Designing a minibinder for DarP

The target is the dual-action ribosomal maturation protein DarP from Gammaproteobacteria.

Target sequence: MVYDYDDVNPDDYIRSKSQVKRDMHALQALGESLIHMNEKQLAQIPLSEQMLDAIYIARKMPPKEARRRQIQYIGRLMREGNHEEIQAAVEKIQNRNDQYIHRQHQIERYRDLLIEGDKQVFQTLVTSCPGIDVQHLRQLIRAAQKEREENKPAASARKLFGFIREQLEAQD

Starting binder sequence: QQAQRYYLGRMTPEEFRAFFRMLSRGFARAVRSGSDEALEAFRDYVRSTVPEDDFKAFYEEHLGEEEYQFVFAQLEFLFTQ

Predicted starting complex, target first:
Amino acid sequence: MVYDYDDVNPDDYIRSKSQVKRDMHALQALGESLIHMNEKQLAQIPLSEQMLDAIYIARKMPPKEARRRQIQYIGRLMREGNHEEIQAAVEKIQNRNDQYIHRQHQIERYRDLLIEGDKQVFQTLVTSCPGIDVQHLRQLIRAAQKEREENKPAASARKLFGFIREQLEAQD
Amino acid sequence: QQAQRYYLGRMTPEEFRAFFRMLSRGFARAVRSGSDEALEAFRDYVRSTVPEDDFKAFYEEHLGEEEYQFVFAQLEFLFTQ
Repeated sequence: MVYDYDDVNPDDYIRSKSQVKRDMHALQALGESLIHMNEKQLAQIPLSEQMLDAIYIARKMPPKEARRRQIQYIGRLMREGNHEEIQAAVEKIQNRNDQYIHRQHQIERYRDLLIEGDKQVFQTLVTSCPGIDVQHLRQLIRAAQKEREENKPAASARKLFGFIREQLEAQD
Repeated sequence: QQAQRYYLGRMTPEEFRAFFRMLSRGFARAVRSGSDEALEAFRDYVRSTVPEDDFKAFYEEHLGEEEYQFVFAQLEFLFTQ
């Protein structure tokens, strides 16, 4: 069977050029992440000596055209080497940080809504956490509400935060 | 004992890559030492081994080529401070 080039869809060609450009942008963004990482984080990433050299050179450059060109070079080194392993290591570090921050904000949101009397968040927490001590939860909410009404230090609100964190982490 | 001079415009692509890798390694070592004196000494070495006319010719010949932009960034930084 002979392939007929007259049937080539121009959108397929345009999409391929766009994908190559996005892939290069992704490698540049990965390189940008590497130059901002500390030594402990870099030690967790499978970086060649050549990559480490390029990263340190980029750090020395001012954050203008020269550094942008050096970051492009770092991207090329990754494309020719183990960029998939580097990407996975960076994503693991970033996901761990993002999950921690997201969890902290979620717990803060639950705490504040519970103190405001939100029934949906209360039901969600009780349903999602089998075995939760509901009586203790109500006690902490009531105490935190009283603290806020009396403009006292937020000792019970902090305890409520810790209790919610423990309940959510027990489900992991 | 004599400094080796490097003529950028006369290198094969393979020779150029080897030369530039060596240059970048020396640059990185100077930076990683944390010593401004070491970095300045490396700049003086590069200025003495890469002829200015050869750098200018290489720059003009390859300015529009994206694959050489990182070389220009490193050399410009080394020569301008």

Every structure and binding effect here is predicted by computer, not measured.

1. Arg32, in the starting binder's first helix, forms salt bridges with target Glu49 and Asp53 and rests against target Tyr56. What happens on changing Arg32 to Leu? The replacement is predicted to diminish binding sharply, and no reliable bound structure emerges. Leucine cannot pair with acidic side chains, which probably explains the loss. The starting sequence remains the working design.

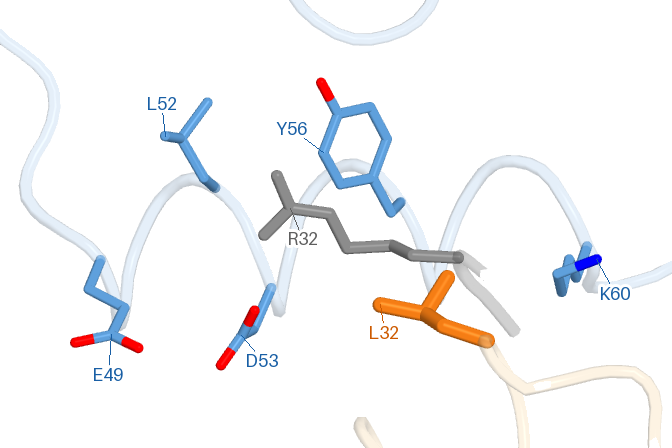
Binder Arg32 (old side chain, gray) to Leu (new, orange), with target Glu49, Leu52, Asp53, Tyr56 and Lys60 in blue. Here and below, any dashes link polar atoms that lie close in one sampled model; only those that persist from model to model count as bonds in the text.

2. In the binder, third-helix Phe55 has no lasting target contact, while fourth-helix Phe70 leans on target Tyr73. How does the design fare with Phe55 to Leu and Phe70 to Ile? Predicted binding hardly moves, and neither is kept. Ile70 touches target Gln72 and Tyr73, binder Glu67 gains a salt bridge to target Arg76, and binder Gln74 loses target Met61. An aromatic ring seems dispensable at position 70.

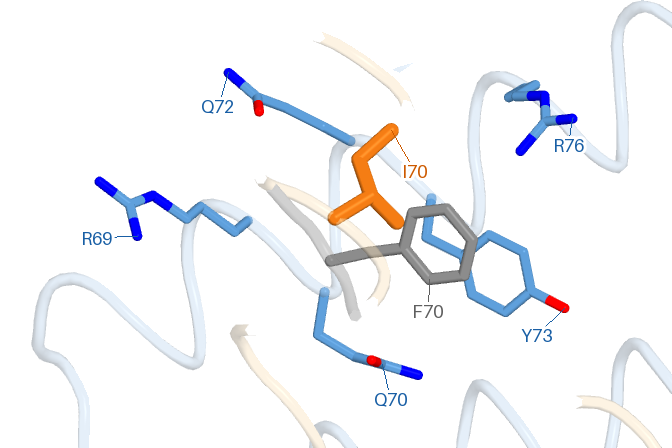
Binder Phe70 to Ile, with target Arg69, Gln70, Gln72, Tyr73 and Arg76.

3. Ala28 of the binder's first helix sits against target Asp53 and Ile57. What does Ala28 to Tyr do? It is strongly disfavored by the calculation, which cannot place the binder with confidence. A site that suits alanine's single methyl group probably lacks room for a ring.

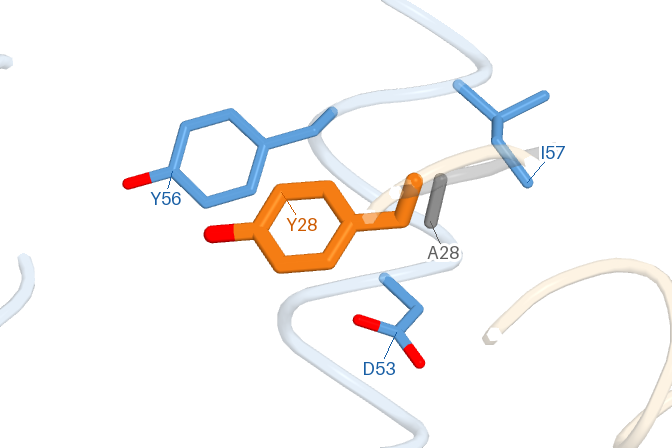
Binder Ala28 to Tyr, with target Asp53, Tyr56 and Ile57.

4. Binder Phe77, in the fourth helix, lies against target Lys60 and Pro62. What if Phe77 to Val accompanies Ala28 to Phe, at the site touching target Asp53 and Ile57? Together they are predicted to diminish binding greatly, and the bound arrangement is uncertain. Crowding at position 28 would fit the previous trial, though the smaller valine may also give up useful packing.

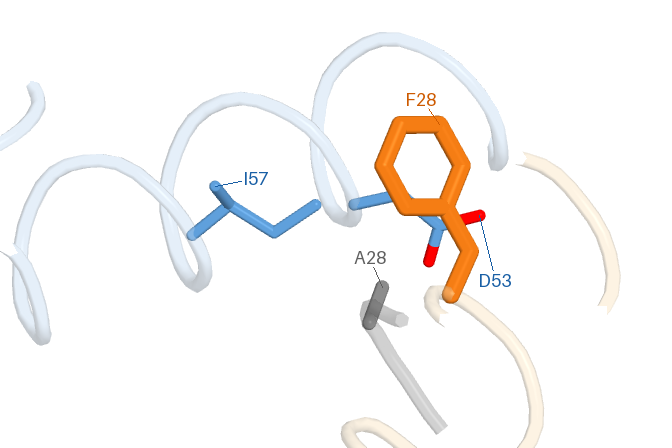
Binder Ala28 to Phe, with target Asp53 and Ile57.

5. The binder's first-helix Val31 contacts target Tyr56 and Lys60, and its fourth-helix Gln74 touches target Ile57 and Met61 while hydrogen bonding to target Gln70. What follows from Val31 to Tyr with Gln74 to Thr? The calculation heavily disfavors the pair and yields no convincing complex. Tyrosine may be too bulky, or threonine too short for the hydrogen bond, but the trial cannot separate these effects.

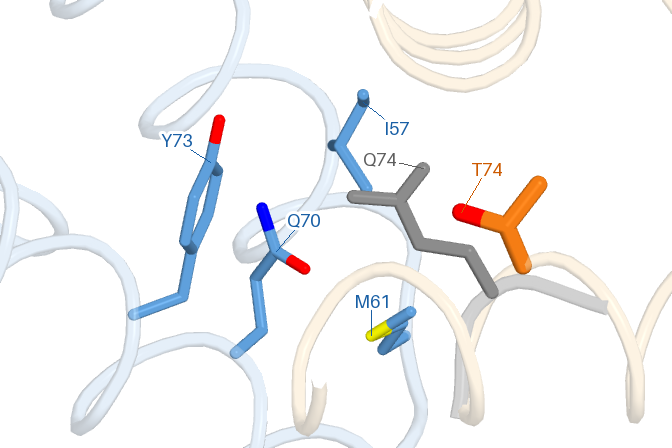
Binder Gln74 to Thr, overlaid on the earlier design's pose, with target Ile57, Met61, Gln70 and Tyr73.

6. Binder Arg25, in the first helix, only grazes target Glu49 and Asp53, and binder Phe70 rests on target Tyr73. How do Arg25 to Asn and Phe70 to Asn compare with the working design? They are predicted to diminish binding. With no dependable model of the complex, contacts cannot show why, or which replacement is responsible.

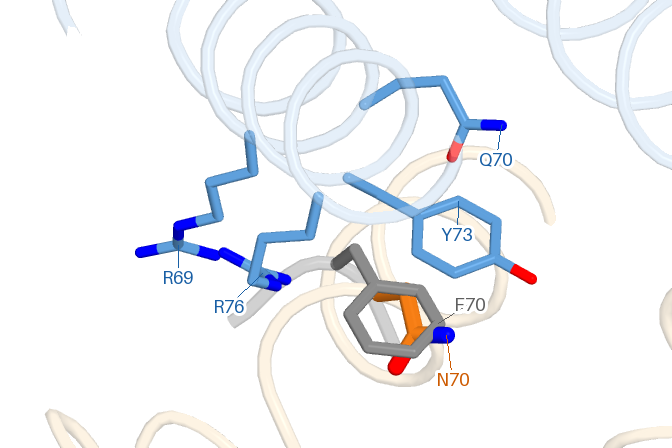
Binder Phe70 to Asn, with target Arg69, Gln70, Tyr73 and Arg76.

7. Neither Tyr59, in the binder's third helix, nor Leu63, in the following loop, keeps steady contact with the target. What comes of Tyr59 to Ile and Leu63 to Glu? The pair is strongly favored by the calculation, and both enter the working design. Neither new residue holds a target contact, but binder Phe20 now meets target Tyr73 and binder Phe70 reaches target Arg76, while binder Gln74 loses target Met61. The benefit may be indirect, through how the helices settle, and cannot be assigned to either replacement alone.

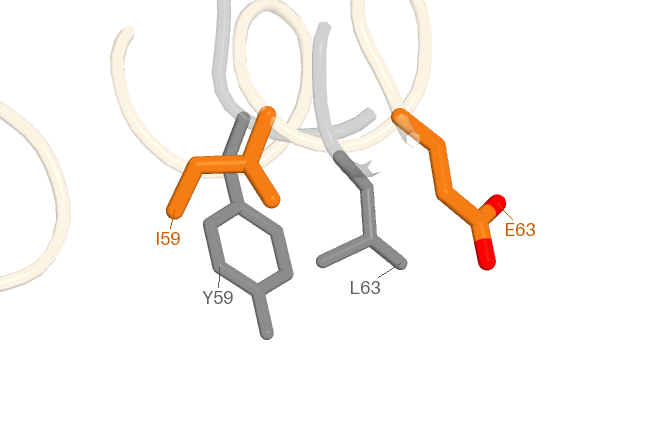
Binder Tyr59 to Ile and Leu63 to Glu, with no target residue near enough to draw.

8. Binder Phe27, in the first helix, presses on target Ile57, and binder Phe70 now lies against target Gln72, Tyr73 and Arg76. What is the effect of Phe27 to Tyr with Phe70 to His? This combination is disfavored by the calculation. Tyr27 still meets target Ile57, and His70 touches target Tyr73 and hydrogen bonds to target Arg76. Binder Gln74 regains target Met61, but binder Phe20 leaves target Tyr73 and binder Arg32 loses its salt bridge to target Asp53. Those losses may outweigh the gains.

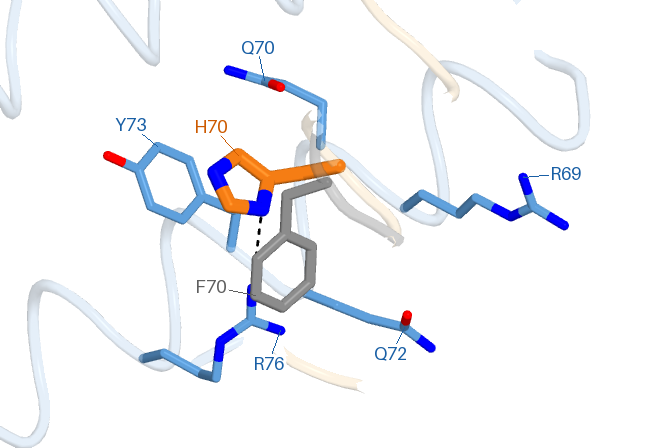
Binder Phe70 to His, with target Arg69, Gln70, Gln72, Tyr73 and Arg76.

9. What if the same two binder rings, one on target Ile57 and the other beside target Tyr73, change by Phe27 to Asp and Phe70 to Gln? Binding is predicted to diminish steeply, and the binder finds no clear placement. A charge against the nonpolar Ile57 is a plausible cause, although glutamine's share is unknown.

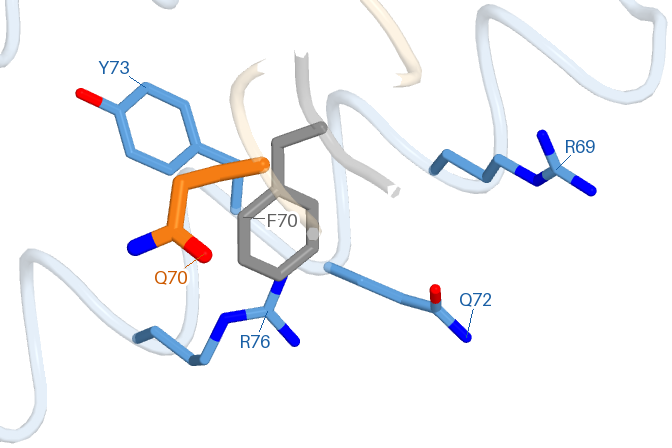
Binder Phe70 to Gln, with target Arg69, Gln72, Tyr73 and Arg76.

10. How does Phe27 to Trp fare alone, at the binder's contact with target Ile57? The calculation disfavors it by a wide margin and gives no trustworthy bound structure. Tryptophan is aromatic too, but larger, so this site probably selects for size and shape as well as nonpolar character.

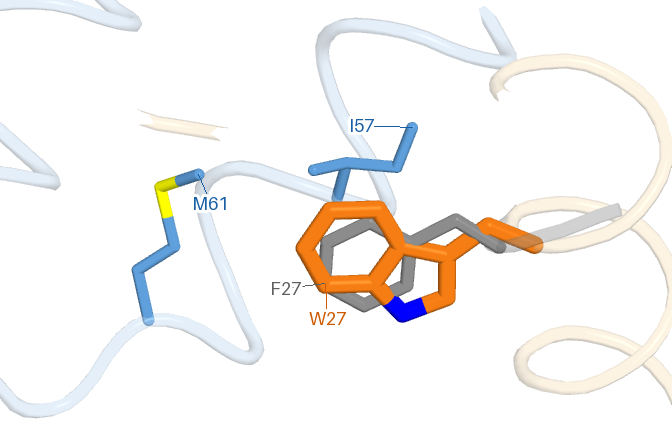
Binder Phe27 to Trp, with target Ile57 and Met61.

11. Binder Arg25 now just brushes target Asp53. What happens with Arg25 to Ser? This replacement is predicted to boost binding and joins the working design. Serine makes the same marginal contact, so the contacts do not explain the gain.

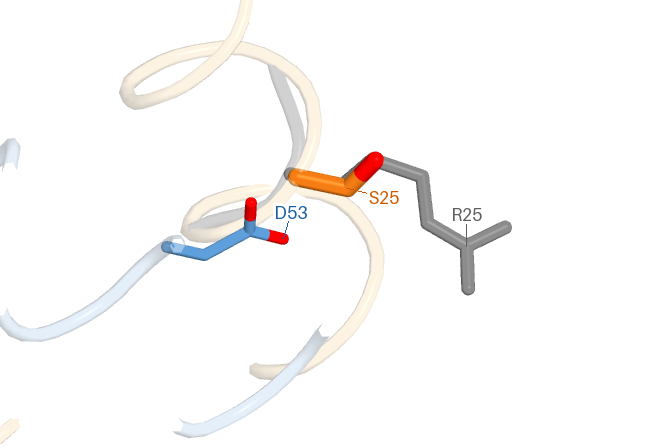
Binder Arg25 to Ser, with target Asp53.

12. Binder Phe70 still covers target Gln72, Tyr73 and Arg76. Does Phe70 to Ser alter the prediction? The result is about level, and phenylalanine stays. Ser70 touches target Tyr73 and hydrogen bonds to target Gln70, which loses its bond to binder Gln74. Binder Glu63, Gln69 and Phe72 all gain contacts with target Arg69, perhaps offsetting what is lost.

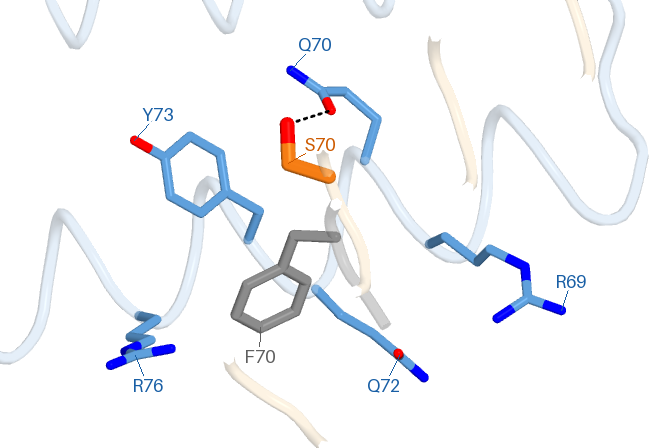
Binder Phe70 to Ser, with target Arg69, Gln70, Gln72, Tyr73 and Arg76.

13. Phe20, in the binder's first helix, rests against target Tyr73. What does Phe20 to Leu bring? It is predicted to diminish binding severely. Leu20 holds no stable target contact, and the only gain is some packing of binder Arg32 against target Asp53. The reach and flat face of the ring appear important for meeting target Tyr73.

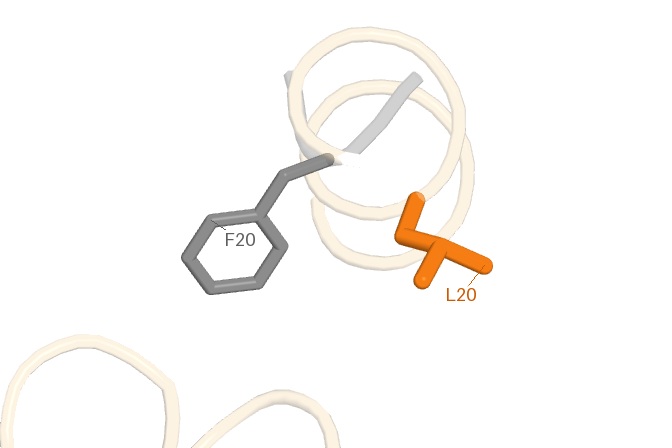
Binder Phe20 to Leu, with the old binder overlaid on the new pose and no target residue near enough to draw.

14. Phe70 to Gly removes the binder side chain that contacts target Gln72, Tyr73 and Arg76. How does the calculation respond? It favors the replacement, which passes into the working design. Gly70 only skims target Gln70 and Tyr73. Binder Glu66 now lies against target Arg76, and binder Glu63 forms a salt bridge with target Arg69, though it also nears the like-charged target Glu65. Having no side chain here may let neighboring residues fit the target more closely.

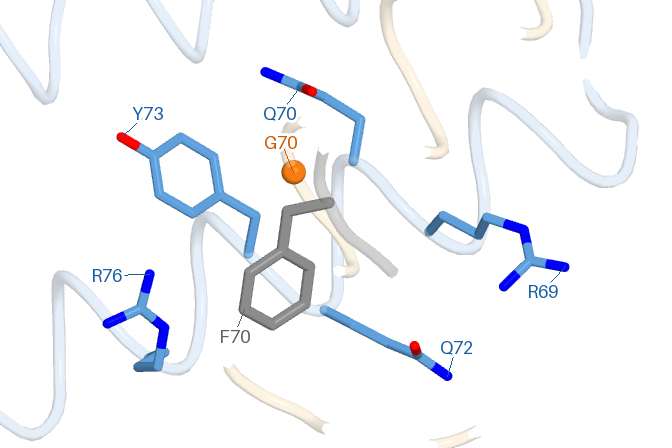
Binder Phe70 to Gly, with target Arg69, Gln70, Gln72, Tyr73 and Arg76.

15. Binder Phe27 contacts target Ile57, while binder Glu66, in the fourth helix, touches target Arg76 and pairs with target Arg79. What results from Phe27 to Ile plus Glu66 to Asp? Predicted binding is essentially unchanged, and neither is adopted. Ile27 keeps the contact with Ile57, and Asp66 forms salt bridges to both arginines. Each seems to preserve the chemistry of its site, although opposing effects could cancel.

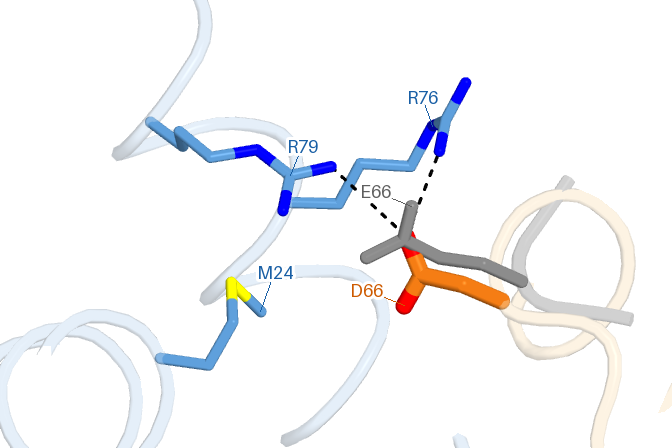
Binder Glu66 to Asp, with target Met24, Arg76 and Arg79.

16. Leu39, in the binder's second helix, lies against target Lys60. What about Leu39 to Phe? The calculation shows no clear preference, so leucine remains. Phenylalanine meets the same lysine, suggesting that either nonpolar side chain can cover its hydrocarbon stem.

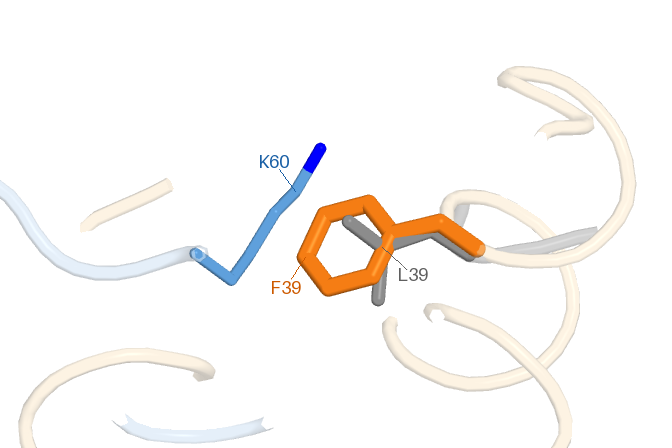
Binder Leu39 to Phe, with target Lys60.

17. The binder's loop residue Glu63 pairs with target Arg69 but sits near the negative target Glu65. What follows from Glu63 to Gln? Predicted binding stays much the same, and glutamate is retained. Gln63 makes a backbone hydrogen bond with target Arg69. Removing the charge probably gives up an attraction and a repulsion together.

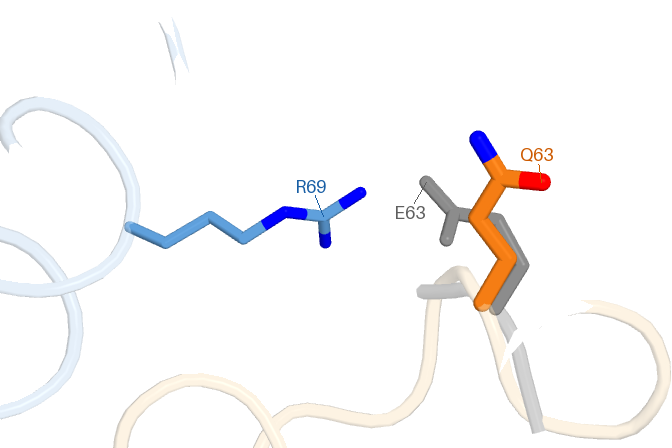
Binder Glu63 to Gln, with target Arg69.

18. Asp36, in the binder's second helix, scarcely reaches target Lys60. How does Asp36 to Glu fare? It is roughly neutral in the calculation and is not carried forward. The longer side chain does form a salt bridge with that lysine, but such pairs often add little when water competes for both charges.

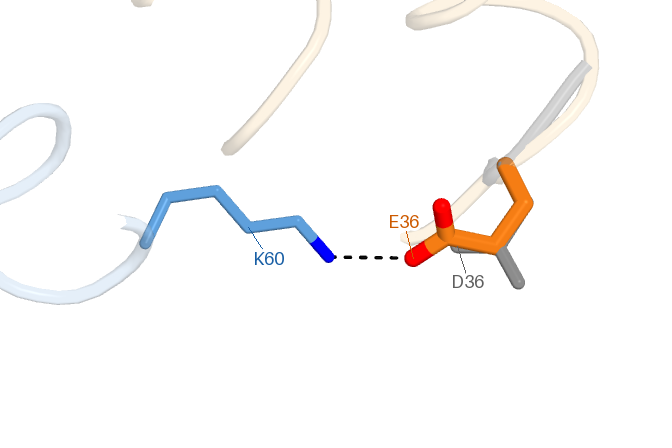
Binder Asp36 to Glu, with target Lys60.

The best design overall is the working design from trial 14, carrying Arg25 to Ser, Tyr59 to Ile, Leu63 to Glu and Phe70 to Gly. The calculation strongly favors it over the start, and its interface is predicted with confidence.

Final binder sequence: QQAQRYYLGRMTPEEFRAFFRMLSSGFARAVRSGSDEALEAFRDYVRSTVPEDDFKAFIEEHEGEEEYQGVFAQLEFLFTQ

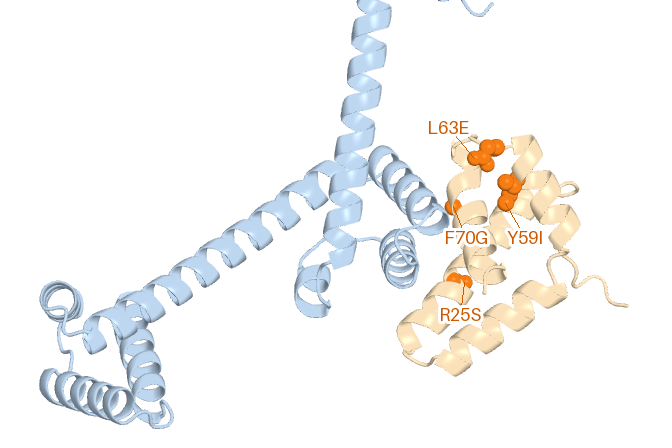
The final complex, with the target pale blue, the binder pale orange and side chains that differ from the start as orange spheres.

Against DarP, the predictions favor a closely fitted nonpolar center. On the binder's first helix, that means phenylalanine at 20 for target Tyr73, phenylalanine or perhaps isoleucine at 27 and a small alanine at 28 for target Ile57, and valine at 31 for target Tyr56 and Lys60. Binder Leu39, Ala73, Gln74 and Phe77 extend the packing, with Gln74 also hydrogen bonding to target Gln70, though the needs of positions 31, 73, 74 and 77 are not tested singly.

Around that center, the favored design offers complementary charges: binder Arg32 for target Asp53, binder Glu63 and Glu76 for target Arg69, and binder Glu66 for target Arg76 and Arg79. Neutral glutamine serves about equally at 63. The predictions also prefer serine at 25, glycine at 70 and the pairing of Ile59 with Glu63, so positions with little direct contact deserve attention. They argue against rings at binder position 28, tryptophan or probably a charge at 27, and leucine in place of Phe20 or Arg32.